Side-chain preferences of an antibody Fv at the surface of a bacterial TUDOR domain

The surface covered by the binder was a patch of β-strands and adjoining loops on a bacterial hypervirulence associated protein TUDOR domain-containing protein. It combined exposed aromatic and aliphatic side chains with histidines, arginines and a few acidic residues. The binder was an antibody Fv, and each trial mutated the best design so far, called the baseline, and was compared with it. All structures and effects on binding came from computation, and none was measured.

The target sequence was: MTFNKGDQVKWSSHSGEASGRVVRVAHEDGEVSGFQYRATQDDPRYIIEVEGGKHVAHTADALSKA

The starting Fv was: VH: QVQLVQSGAEVKKPGASVKVSCKGSGYTGTNFESHWVRQAPGQRLEWIGEIDGESRRTYYNQKFKGRVTLTVDISASTAYMELSSLRSEDTAVYYCARNLQDEDDDEFNIVWGQGTLVTVSS VL: DVVMTQSPLSLPVTPGEPASISCRSSQSLLHSNGRNYLNWYLQKPGQSPQLLIYGASNRLSGVPDRFSGSGSGTDFTLKISRVEAEDVGVYYCMQSHKLPFTFGQGTKVEIK

A model of the two together, with the target as the first chain:
Amino acid sequence: MTFNKGDQVKWSSHSGEASGRVVRVAHEDGEVSGFQYRATQDDPRYIIEVEGGKHVAHTADALSKA
Amino acid sequence: QVQLVQSGAEVKKPGASVKVSCKGSGYTGTNFESHWVRQAPGQRLEWIGEIDGESRRTYYNQKFKGRVTLTVDISASTAYMELSSLRSEDTAVYYCARNLQDEDDDEFNIVWGQGTLVTVSS
Amino acid sequence: DVVMTQSPLSLPVTPGEPASISCRSSQSLLHSNGRNYLNWYLQKPGQSPQLLIYGASNRLSGVPDRFSGSGSGTDFTLKISRVEAEDVGVYYCMQSHKLPFTFGQGTKVEIK
């Protein structure tokens, strides 16, 4: 499954279910909020804005539509 | 509270392989970088490599060229480091560490295992 | 590889006095995003390393405010404003700017 900028998504977090909005799709390695993520053209990482403006990064396999 | 528990000490002969496990608890997400670092007696810490828990991409210190393999078993929350063609200079304490991503905390989050002594001797 | 050089390698201190540890890298650790990828760790006797400072100057939650980091580019400093008995151990700087990640030699802090 793939997602697009603007999609509302949810995932299972250590502290329970979390949600946010996809703001960017990354196709190469990078960093958000101190977390270094890995990505490729074929296996992208979704950059998601959560409540409070913080960004997190997840693969498609970790996400579902909210 | 996140904890990393590593497998027990190993004694190996030169030329053998060792596989060290690193099991996480208190964290169910796949959103982590798993790092491996070693410390030979009296020496500085040395980074071996990393594996991304979600993408499974690996990066290795070229010093270990072709001898190290990192894997993860997401369903078991366990990372593995296998080092082959062991030499006496591979005697060290091997640590796993995980860089975690947490939506509730906006600072750098890293957790270390307790270390695993691997002794390589004839 | 980026070479990390610490000074001093041994630092005996009297409790209550300040301590300062220098770390120099063979290449700049300042990324184009404006961040310095320099971390400070403490390894207490018999323990795993524990992170104190990330990004050269950001103190991790739970780390006492007597610890501070400073510097940019190639020259970095960790300061302890007033050393306490629980601060003994080996301090490492570590760069996470370029692969392979590398550590300094360590600075052994002990009570004299």
């Amino acid at each position: 499954m793939t997602f697009n900028k603007g999609d509302q998504v949810k995932w299972s977090s250590h502290s329970g279910e979390a949600s946010g909005r996809v703001v960017r799709v990354a196709h190469e390695d990078g960093e958000v909020s101190g977390f270094q993520y890995r990505a490729t053209q074929d296996d992208p990482r979704y950059i998601i804005e959560v409540e409070g403006g913080k960004h997190v990064a997840h693969t498609a396999d970790a996400l579902s539509k909210a | 509270q996140v904890q990393l528990v590593q497998s027990g000490a190993e004694v190996k002969k030169p030329g053998a392989s060792v596989k060290v496990s690193c099991k996480g608890s208190g964290y169910t997400g796949t959103n982590f970088e798993s790092h491996w670092v070693r410390q030979a007696p009296g020496q500085r810490l040395e980074w071996i490599g990393e594996i991304d828990g979600e993408s499974r991409r690996t990066y290795y210190n070229q010093k270990f060229k072709g001898r190290v393999t990192l894997t993860v078993d997401i369903s078991a929350s366990t990372a593995y480091m296998e080092l082959s063609s062991l030499r006496s200079e591979d005697t060290a304490v091997y640590y796993c560490a995980r860089n975690l991503q947490d939506e509730d905390d906006d600072e750098f989050n890293i957790v270390w295992g307790q270390g695993t002594l691997v002794t390589v001797s004839s | 590889d980026v070479v990390m050089t610490q000074s001093p390698l041994s630092l005996p201190v009297t409790p209550g006095e300040p301590a300062s540890i220098s770390c120099r890298s063979s290449q700049s650790l300042l990324h184009s995003n404006g961040r310095n990828y320099l971390n400070w760790y403490l390894q207490k006797p018999g323990q795993s390393p524990q992170l104190l400072i990330y990004g050269a100057s950001n103190r991790l939650s739970g780390v006492p405010d007597r610890f501070s980091g400073s510097g940019s580019g190639t020259d970095f400093t960790l300061k302890i404003s007033r050393v306490e008995a629980e601060d003994v151990g080996v301090y490492y700087c570590m760069q996470s700017h370029k692969l392979p990640f590398t550590f300094g030699q360590g600075t052994k802090v002990e009570i004299k």

Binder residues carry the prefix HC or LC for the heavy or light chain, and residues without a prefix belong to the target. Numbering is sequential along each chain and follows no antibody scheme.

In trial 1, HC N31→I with LC N33→R ranked about level with the starting design, which remained the baseline. HC N31, in CDR-H1, had packed against H58 and hydrogen-bonded to it, whereas isoleucine only grazed A62. In CDR-L1, LC N33 had no steady partner, and the arginine lay near the like-charged R24. LC H31 gained a hydrogen bond to the D29 backbone while LC Y37 lost its bond to E31, so gains and losses may have offset each other.

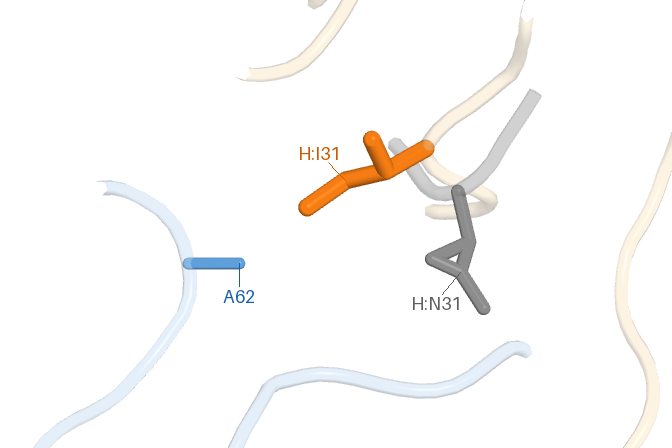
HC N31→I beside A62, with the old binder laid onto the new pose, the old side chain in gray, the new in orange and the target in blue. Only one of the repeated predictions is pictured each time, with dashes for its possible hydrogen bonds; the discussion ignores those that don't recur across predictions.

Trial 2 paired HC E54→D with HC Y59→R, both in CDR-H2, and ranked lower. HC E54 had formed a salt bridge with R45 and hydrogen bonds to H58 and T59, while HC Y59 had rested against R38. The variant could not be placed reliably on the target. Aspartate may have been too short for that network, or arginine may have been repelled by R38, but the two effects were not separated.

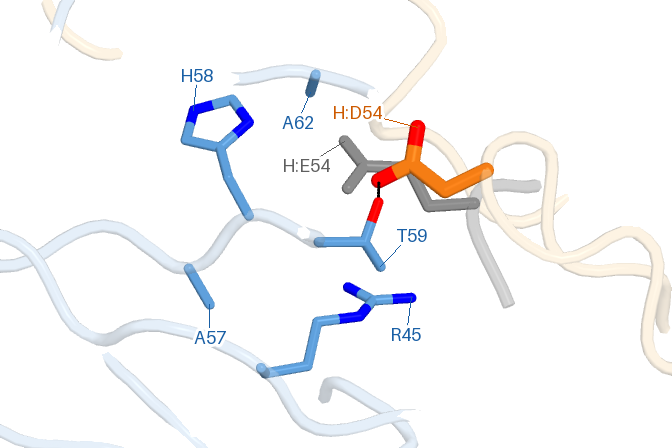
HC E54→D with R45, H58, T59 and A62.

HC E54→F, made alone in trial 3, also ranked lower. No dependable pose emerged, but a phenyl ring can neither pair with R45 nor replace the hydrogen bonds to H58 and T59, which suggested that this site called for a polar side chain.

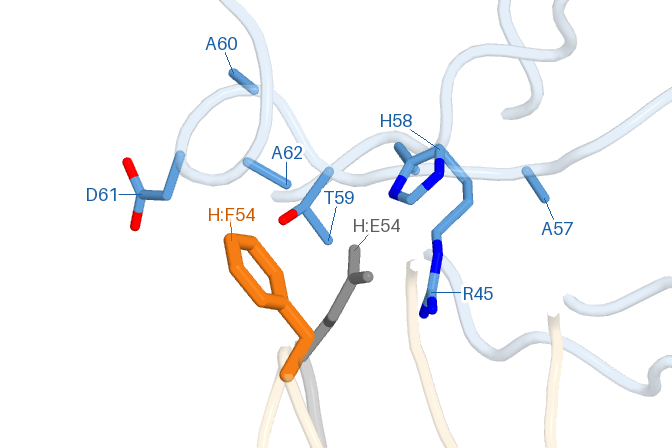
HC E54→F laid onto the earlier design's pose, near R45, H58 and T59.

Trial 4, HC Q101→S in CDR-H3, ranked below the baseline. The glutamine had lain against F35, V56 and A57 and hydrogen-bonded to the A57 backbone. The new binding geometry was uncertain, though serine was probably too short to cover the same nonpolar surface and still reach the backbone.

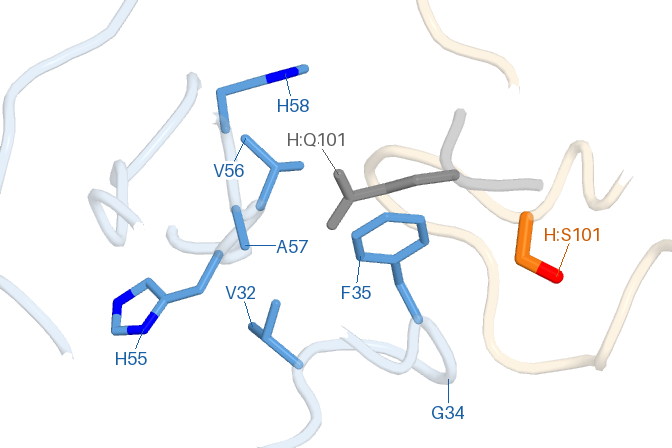
HC Q101→S with F35, V56 and A57.

The charge reversal HC R57→E in CDR-H2 lowered the ranking in trial 5. The arginine had only brushed R38 and T40, and the variant had no trustworthy pose, so the contacts did not explain the result.

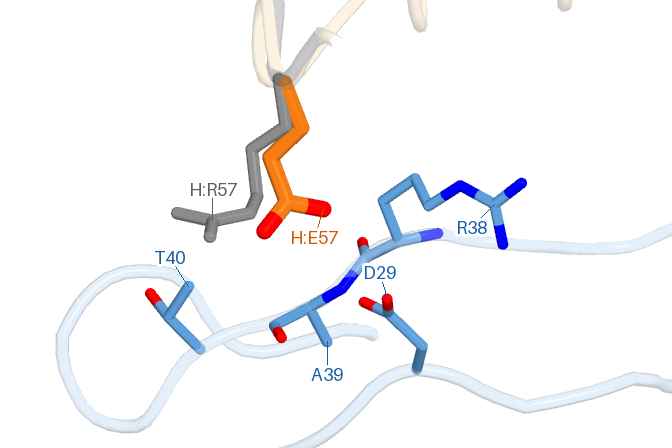
HC R57→E laid onto the earlier design's pose, near D29, R38 and T40.

In trial 6, HC F108→P in CDR-H3 ranked far higher and became the baseline. Phenylalanine and proline both packed against G34, so no new contact accounted for the gain. Proline restricts backbone rotation, and it may have held the loop in a shape suited to the target.

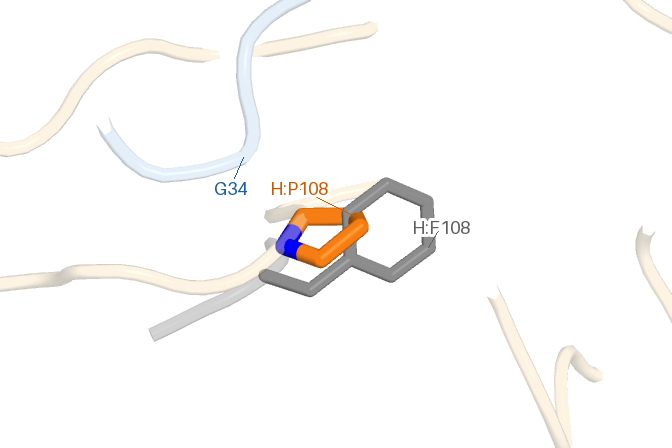
HC F108→P beside G34.

Trial 7 combined HC Q101→D with LC F101→Y and ranked far lower than the new baseline. HC Q101 had still engaged F35, V56 and A57, and LC F101, in CDR-L3, had packed against R38. The variant's placement was unresolved. A short, charged aspartate would plausibly suit the nonpolar patch poorly, in keeping with the serine result, but the tyrosine could have contributed too.

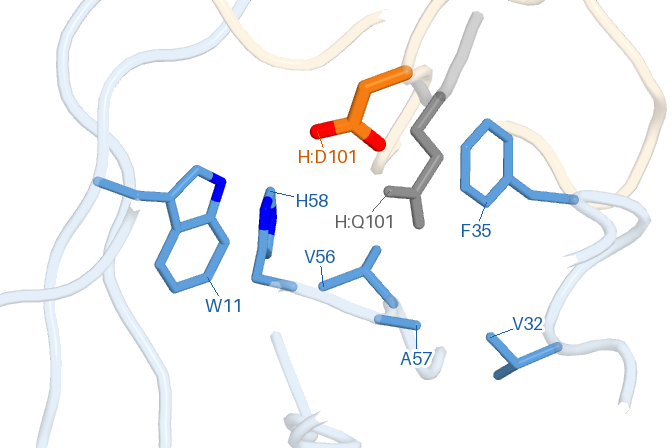
HC Q101→D with W11, F35, V56 and A57.

With HC D105→S in CDR-H3, trial 8 ranked lower. Both side chains made only glancing contact with S33 and K54. Nearby, the backbone of HC D104 lost its hydrogen bond to K54, and HC D106 came to pack against that lysine. The aspartate may have helped by shaping the loop or by keeping negative charge near K54.

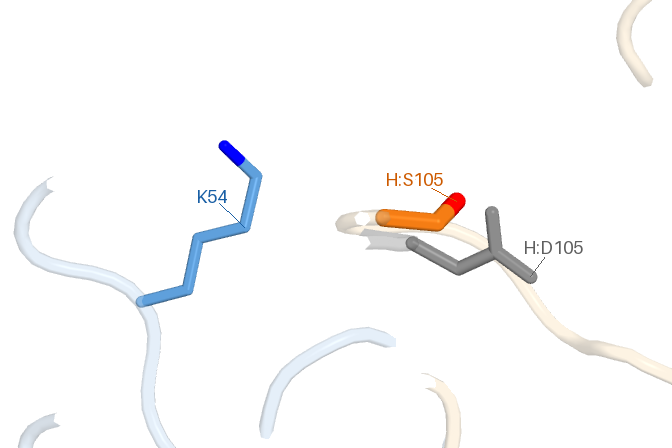
HC D105→S beside K54.

Trial 9 introduced HC D52→N in CDR-H2 and HC D102→F in CDR-H3, ranked higher, and passed both mutations to the baseline. The salt bridge from HC D52 to R45 gave way to light contact with R45 and T59. HC F102 packed against H14 as the aspartate had, and its ring may have offered the histidine a broader surface. Hydrogen bonds also appeared between the HC T28 backbone and H14, and between LC H31 and the D29 backbone. This trial alone could not divide the credit.

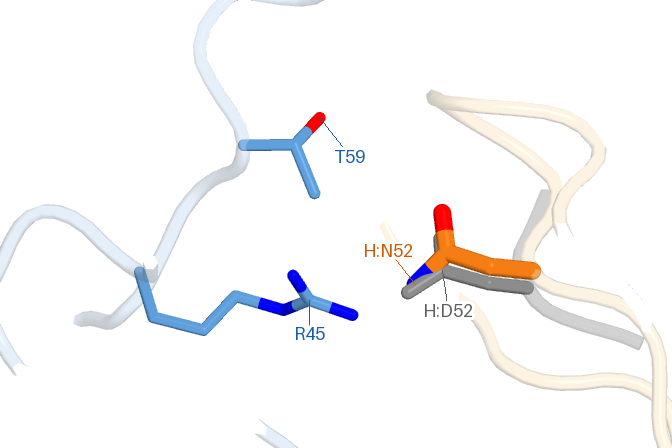
HC D52→N with R45 and T59.

HC E54→T together with HC E107→T ranked lower in trial 10. HC T54 kept a hydrogen bond to T59 and packing against A62, but lacked the glutamate's hold on H58 and the T59 backbone. In CDR-H3, HC T107 replaced a marginal contact with a backbone-to-backbone hydrogen bond to S33. HC E33 gained a salt bridge with R45, yet HC Q101 and HC E103 stopped packing on V56, and the HC T28 backbone lost its bond to H14. The result fitted a need for glutamate's reach at HC 54 without isolating it.

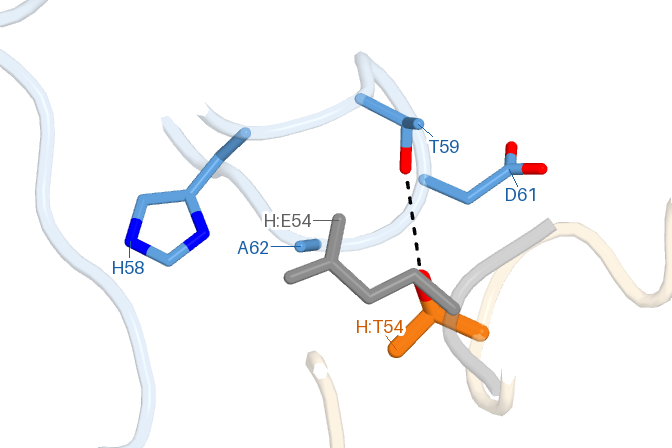
HC E54→T with H58, T59, D61 and A62.

Trial 11, LC R35→K with LC F101→D, left the ranking essentially unchanged and was not carried forward. In CDR-L1, lysine preserved the arginine's packing and salt bridge with E31. LC F101 had by now only skimmed R38, and the aspartate formed a salt bridge with it. Hydrogen bonds from HC E103 to S13 and from LC Y37 to E31 were lost, perhaps cancelling any benefit.

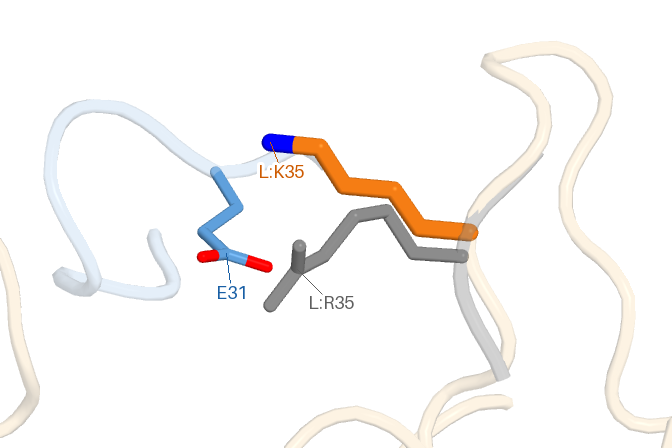
LC R35→K beside E31.

On its own, in trial 12, LC R35→K again ranked about the same, and the baseline kept its arginine. Either residue packed against E31 and paired with its charge, suggesting that a long, positive side chain was sufficient. By comparison, the added salt bridge in trial 11 had brought no evident net gain.

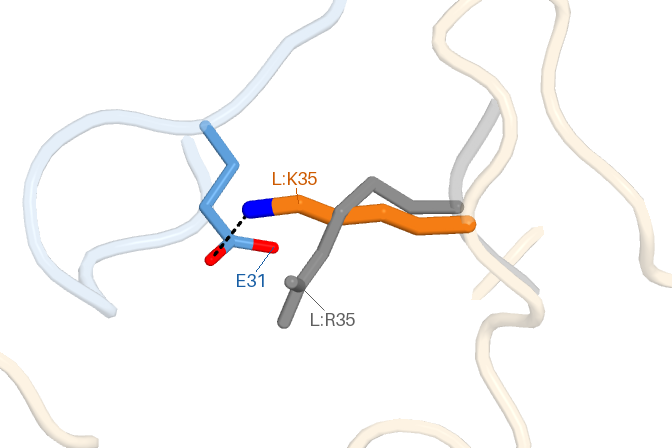
LC R35→K with the target's E31.

Trial 13 made the reversion HC N52→D and ranked lower. The salt bridge to R45 returned, but the hydrogen bonds from the HC T28 backbone to H14 and from LC H31 to the D29 backbone disappeared, as did packing of HC S55 on T59. Because HC F102 stayed in place, this isolated a preference for asparagine in that background. The neutral amide may have let the wider interface settle more favorably than the ion pair did.

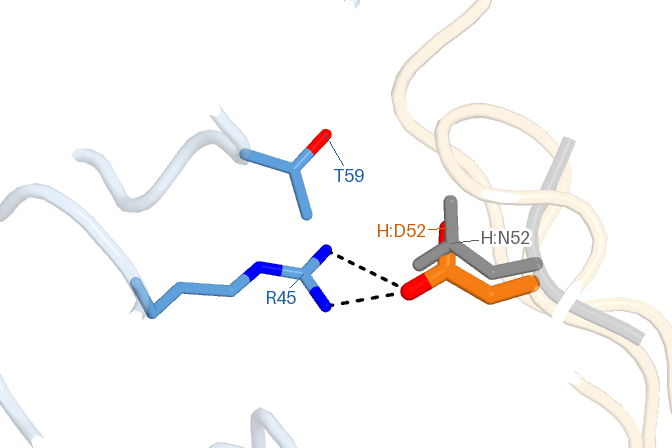
HC N52→D with R45 and T59.

In trial 14, HC G29→L with HC D106→E ranked far lower. The glycine, in CDR-H1, had lain at the edge of S12, S13 and H14, and the aspartate, in CDR-H3, had lightly touched S33, G34 and K54. No reliable pose was obtained. Leucine may have crowded the loop or disfavored a backbone shape open to glycine, although the longer acid could not be excluded as a cause.

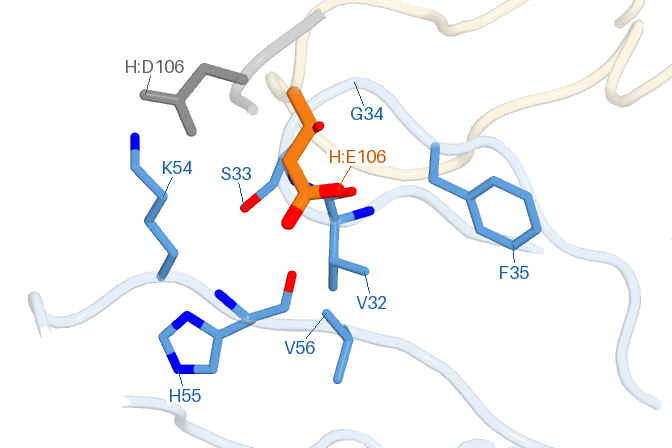
HC D106→E laid onto the earlier design's pose, near S33, G34 and K54.

The pairing of HC G29→T and HC D104→Y in trial 15 likewise ranked far lower. The threonine had no steady target contact, and HC T28 lost its hydrogen bonds with H14. The tyrosine exchanged the aspartate's faint contact with K54 for packing on V56, which HC E103 gave up. Loss of the glycine was common to this trial and the previous one, making it a reasonable suspect, but it was never tested alone.

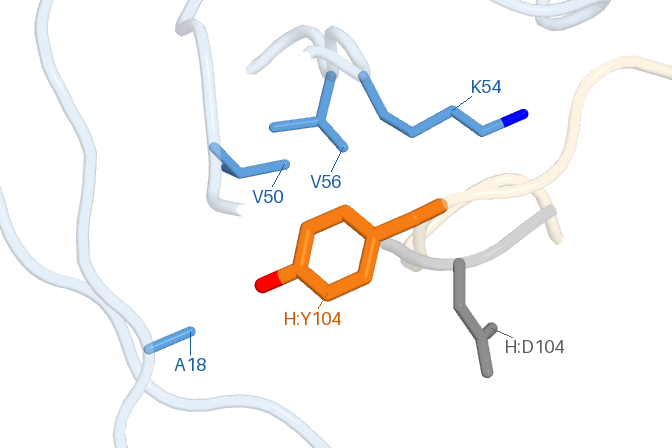
HC D104→Y with A18, V50, K54 and V56.

LC L99→N in CDR-L3 ranked on a par with the baseline in trial 16 and was not retained. Packing against R38 was traded for a hydrogen bond to it, and LC Y37 lost its bond to E31. Arginine has both an aliphatic stem and a polar tip, which may be why either partner served.

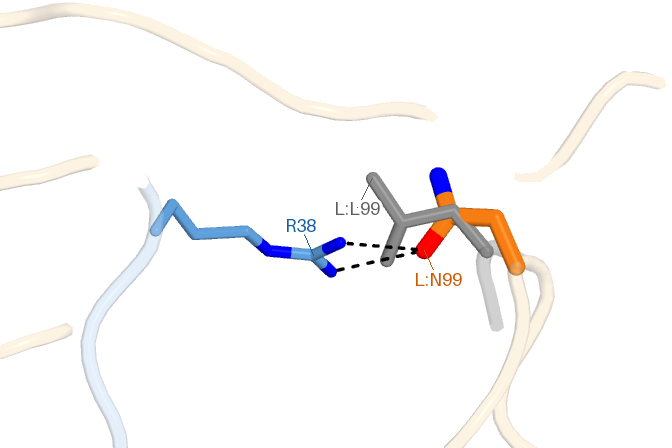
LC L99→N beside R38.

Trial 17, HC E33→A in CDR-H1, ranked lower. In the baseline the glutamate formed a salt bridge with R38, whereas alanine scarcely reached F35. Packing of HC S55 on T59 and the bond from LC H31 to the D29 backbone were also lost. The small side chain probably left this part of the interface underfilled.

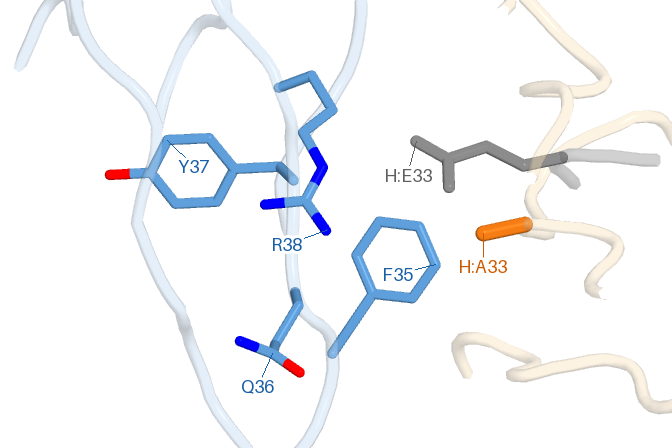
HC E33→A with F35, Q36, Y37 and R38.

At the same position, HC E33→Y ranked higher in trial 18 and was kept. In place of the salt bridge, tyrosine packed against F35, Y37 and R38 and hydrogen-bonded to R45 and the R38 backbone. HC N31 gained hydrogen bonds to H58 and the A57 backbone, while HC E103 lost its bond to S13 and its packing on V50. Since alanine and tyrosine both removed the charge, their opposite outcomes suggested that the site rewarded a side chain able to fill it while still making polar contacts.

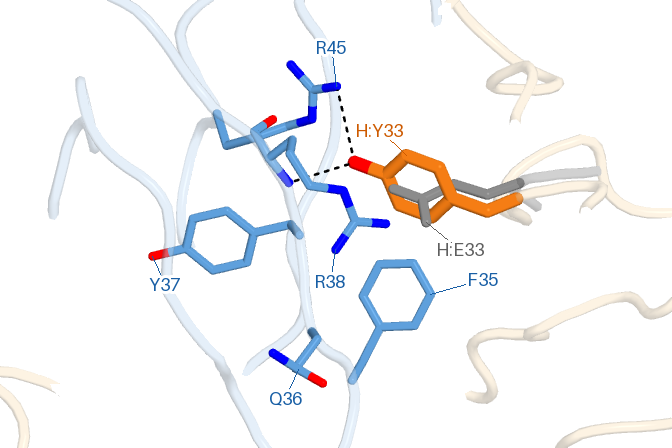
HC E33→Y with F35, Y37, R38 and R45.

The design from trial 18 was the best overall, ranking far higher than the start with a confidently predicted interface. It carried HC E33→Y, HC D52→N, HC D102→F and HC F108→P, with the light chain unchanged.

Its sequence was: VH: QVQLVQSGAEVKKPGASVKVSCKGSGYTGTNFYSHWVRQAPGQRLEWIGEINGESRRTYYNQKFKGRVTLTVDISASTAYMELSSLRSEDTAVYYCARNLQFEDDDEPNIVWGQGTLVTVSS VL: DVVMTQSPLSLPVTPGEPASISCRSSQSLLHSNGRNYLNWYLQKPGQSPQLLIYGASNRLSGVPDRFSGSGSGTDFTLKISRVEAEDVGVYYCMQSHKLPFTFGQGTKVEIK

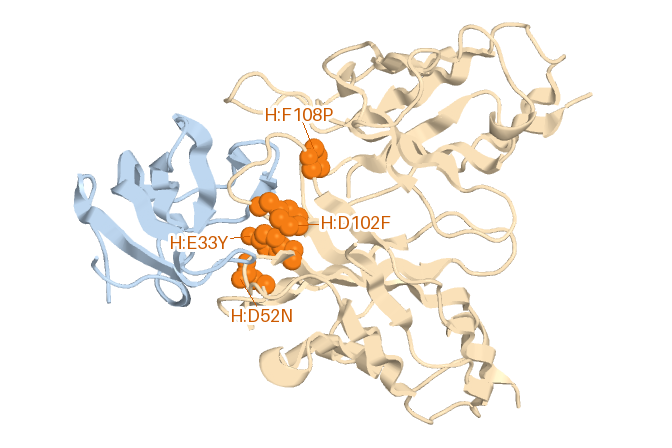
The whole final complex, with the target in pale blue, the binder in pale orange and the side chains that differ from the start as orange spheres.

Taken together, the predictions favored a binder that covered the surface around F35 with side chains able both to pack and to hydrogen-bond: tyrosine at HC 33 against F35, Y37, R38 and R45, and glutamine at HC 101 against F35, V56 and the A57 backbone. They also favored glutamate at HC 54 for H58 and T59, asparagine over aspartate at HC 52, and proline at HC 108. Around these positions, HC Y27 and HC F102 packed on H14, though the phenylalanine's own contribution was not isolated, and HC E103 engaged W11. Complementary charges joined HC E50 to R38, HC R57 to D43, and either arginine or lysine at LC 35 to E31, while LC 99 accepted leucine or asparagine.

The predictions argued against shortening HC 101, replacing the glutamate at HC 54, reducing HC 33 to alanine, reversing the charge at HC 57 or exchanging the acid at HC 105 for serine, and less certainly against replacing the glycine at HC 29. An extra salt bridge was not in itself enough to improve predicted binding, which appeared to depend more on keeping the surrounding packing and hydrogen bonds intact.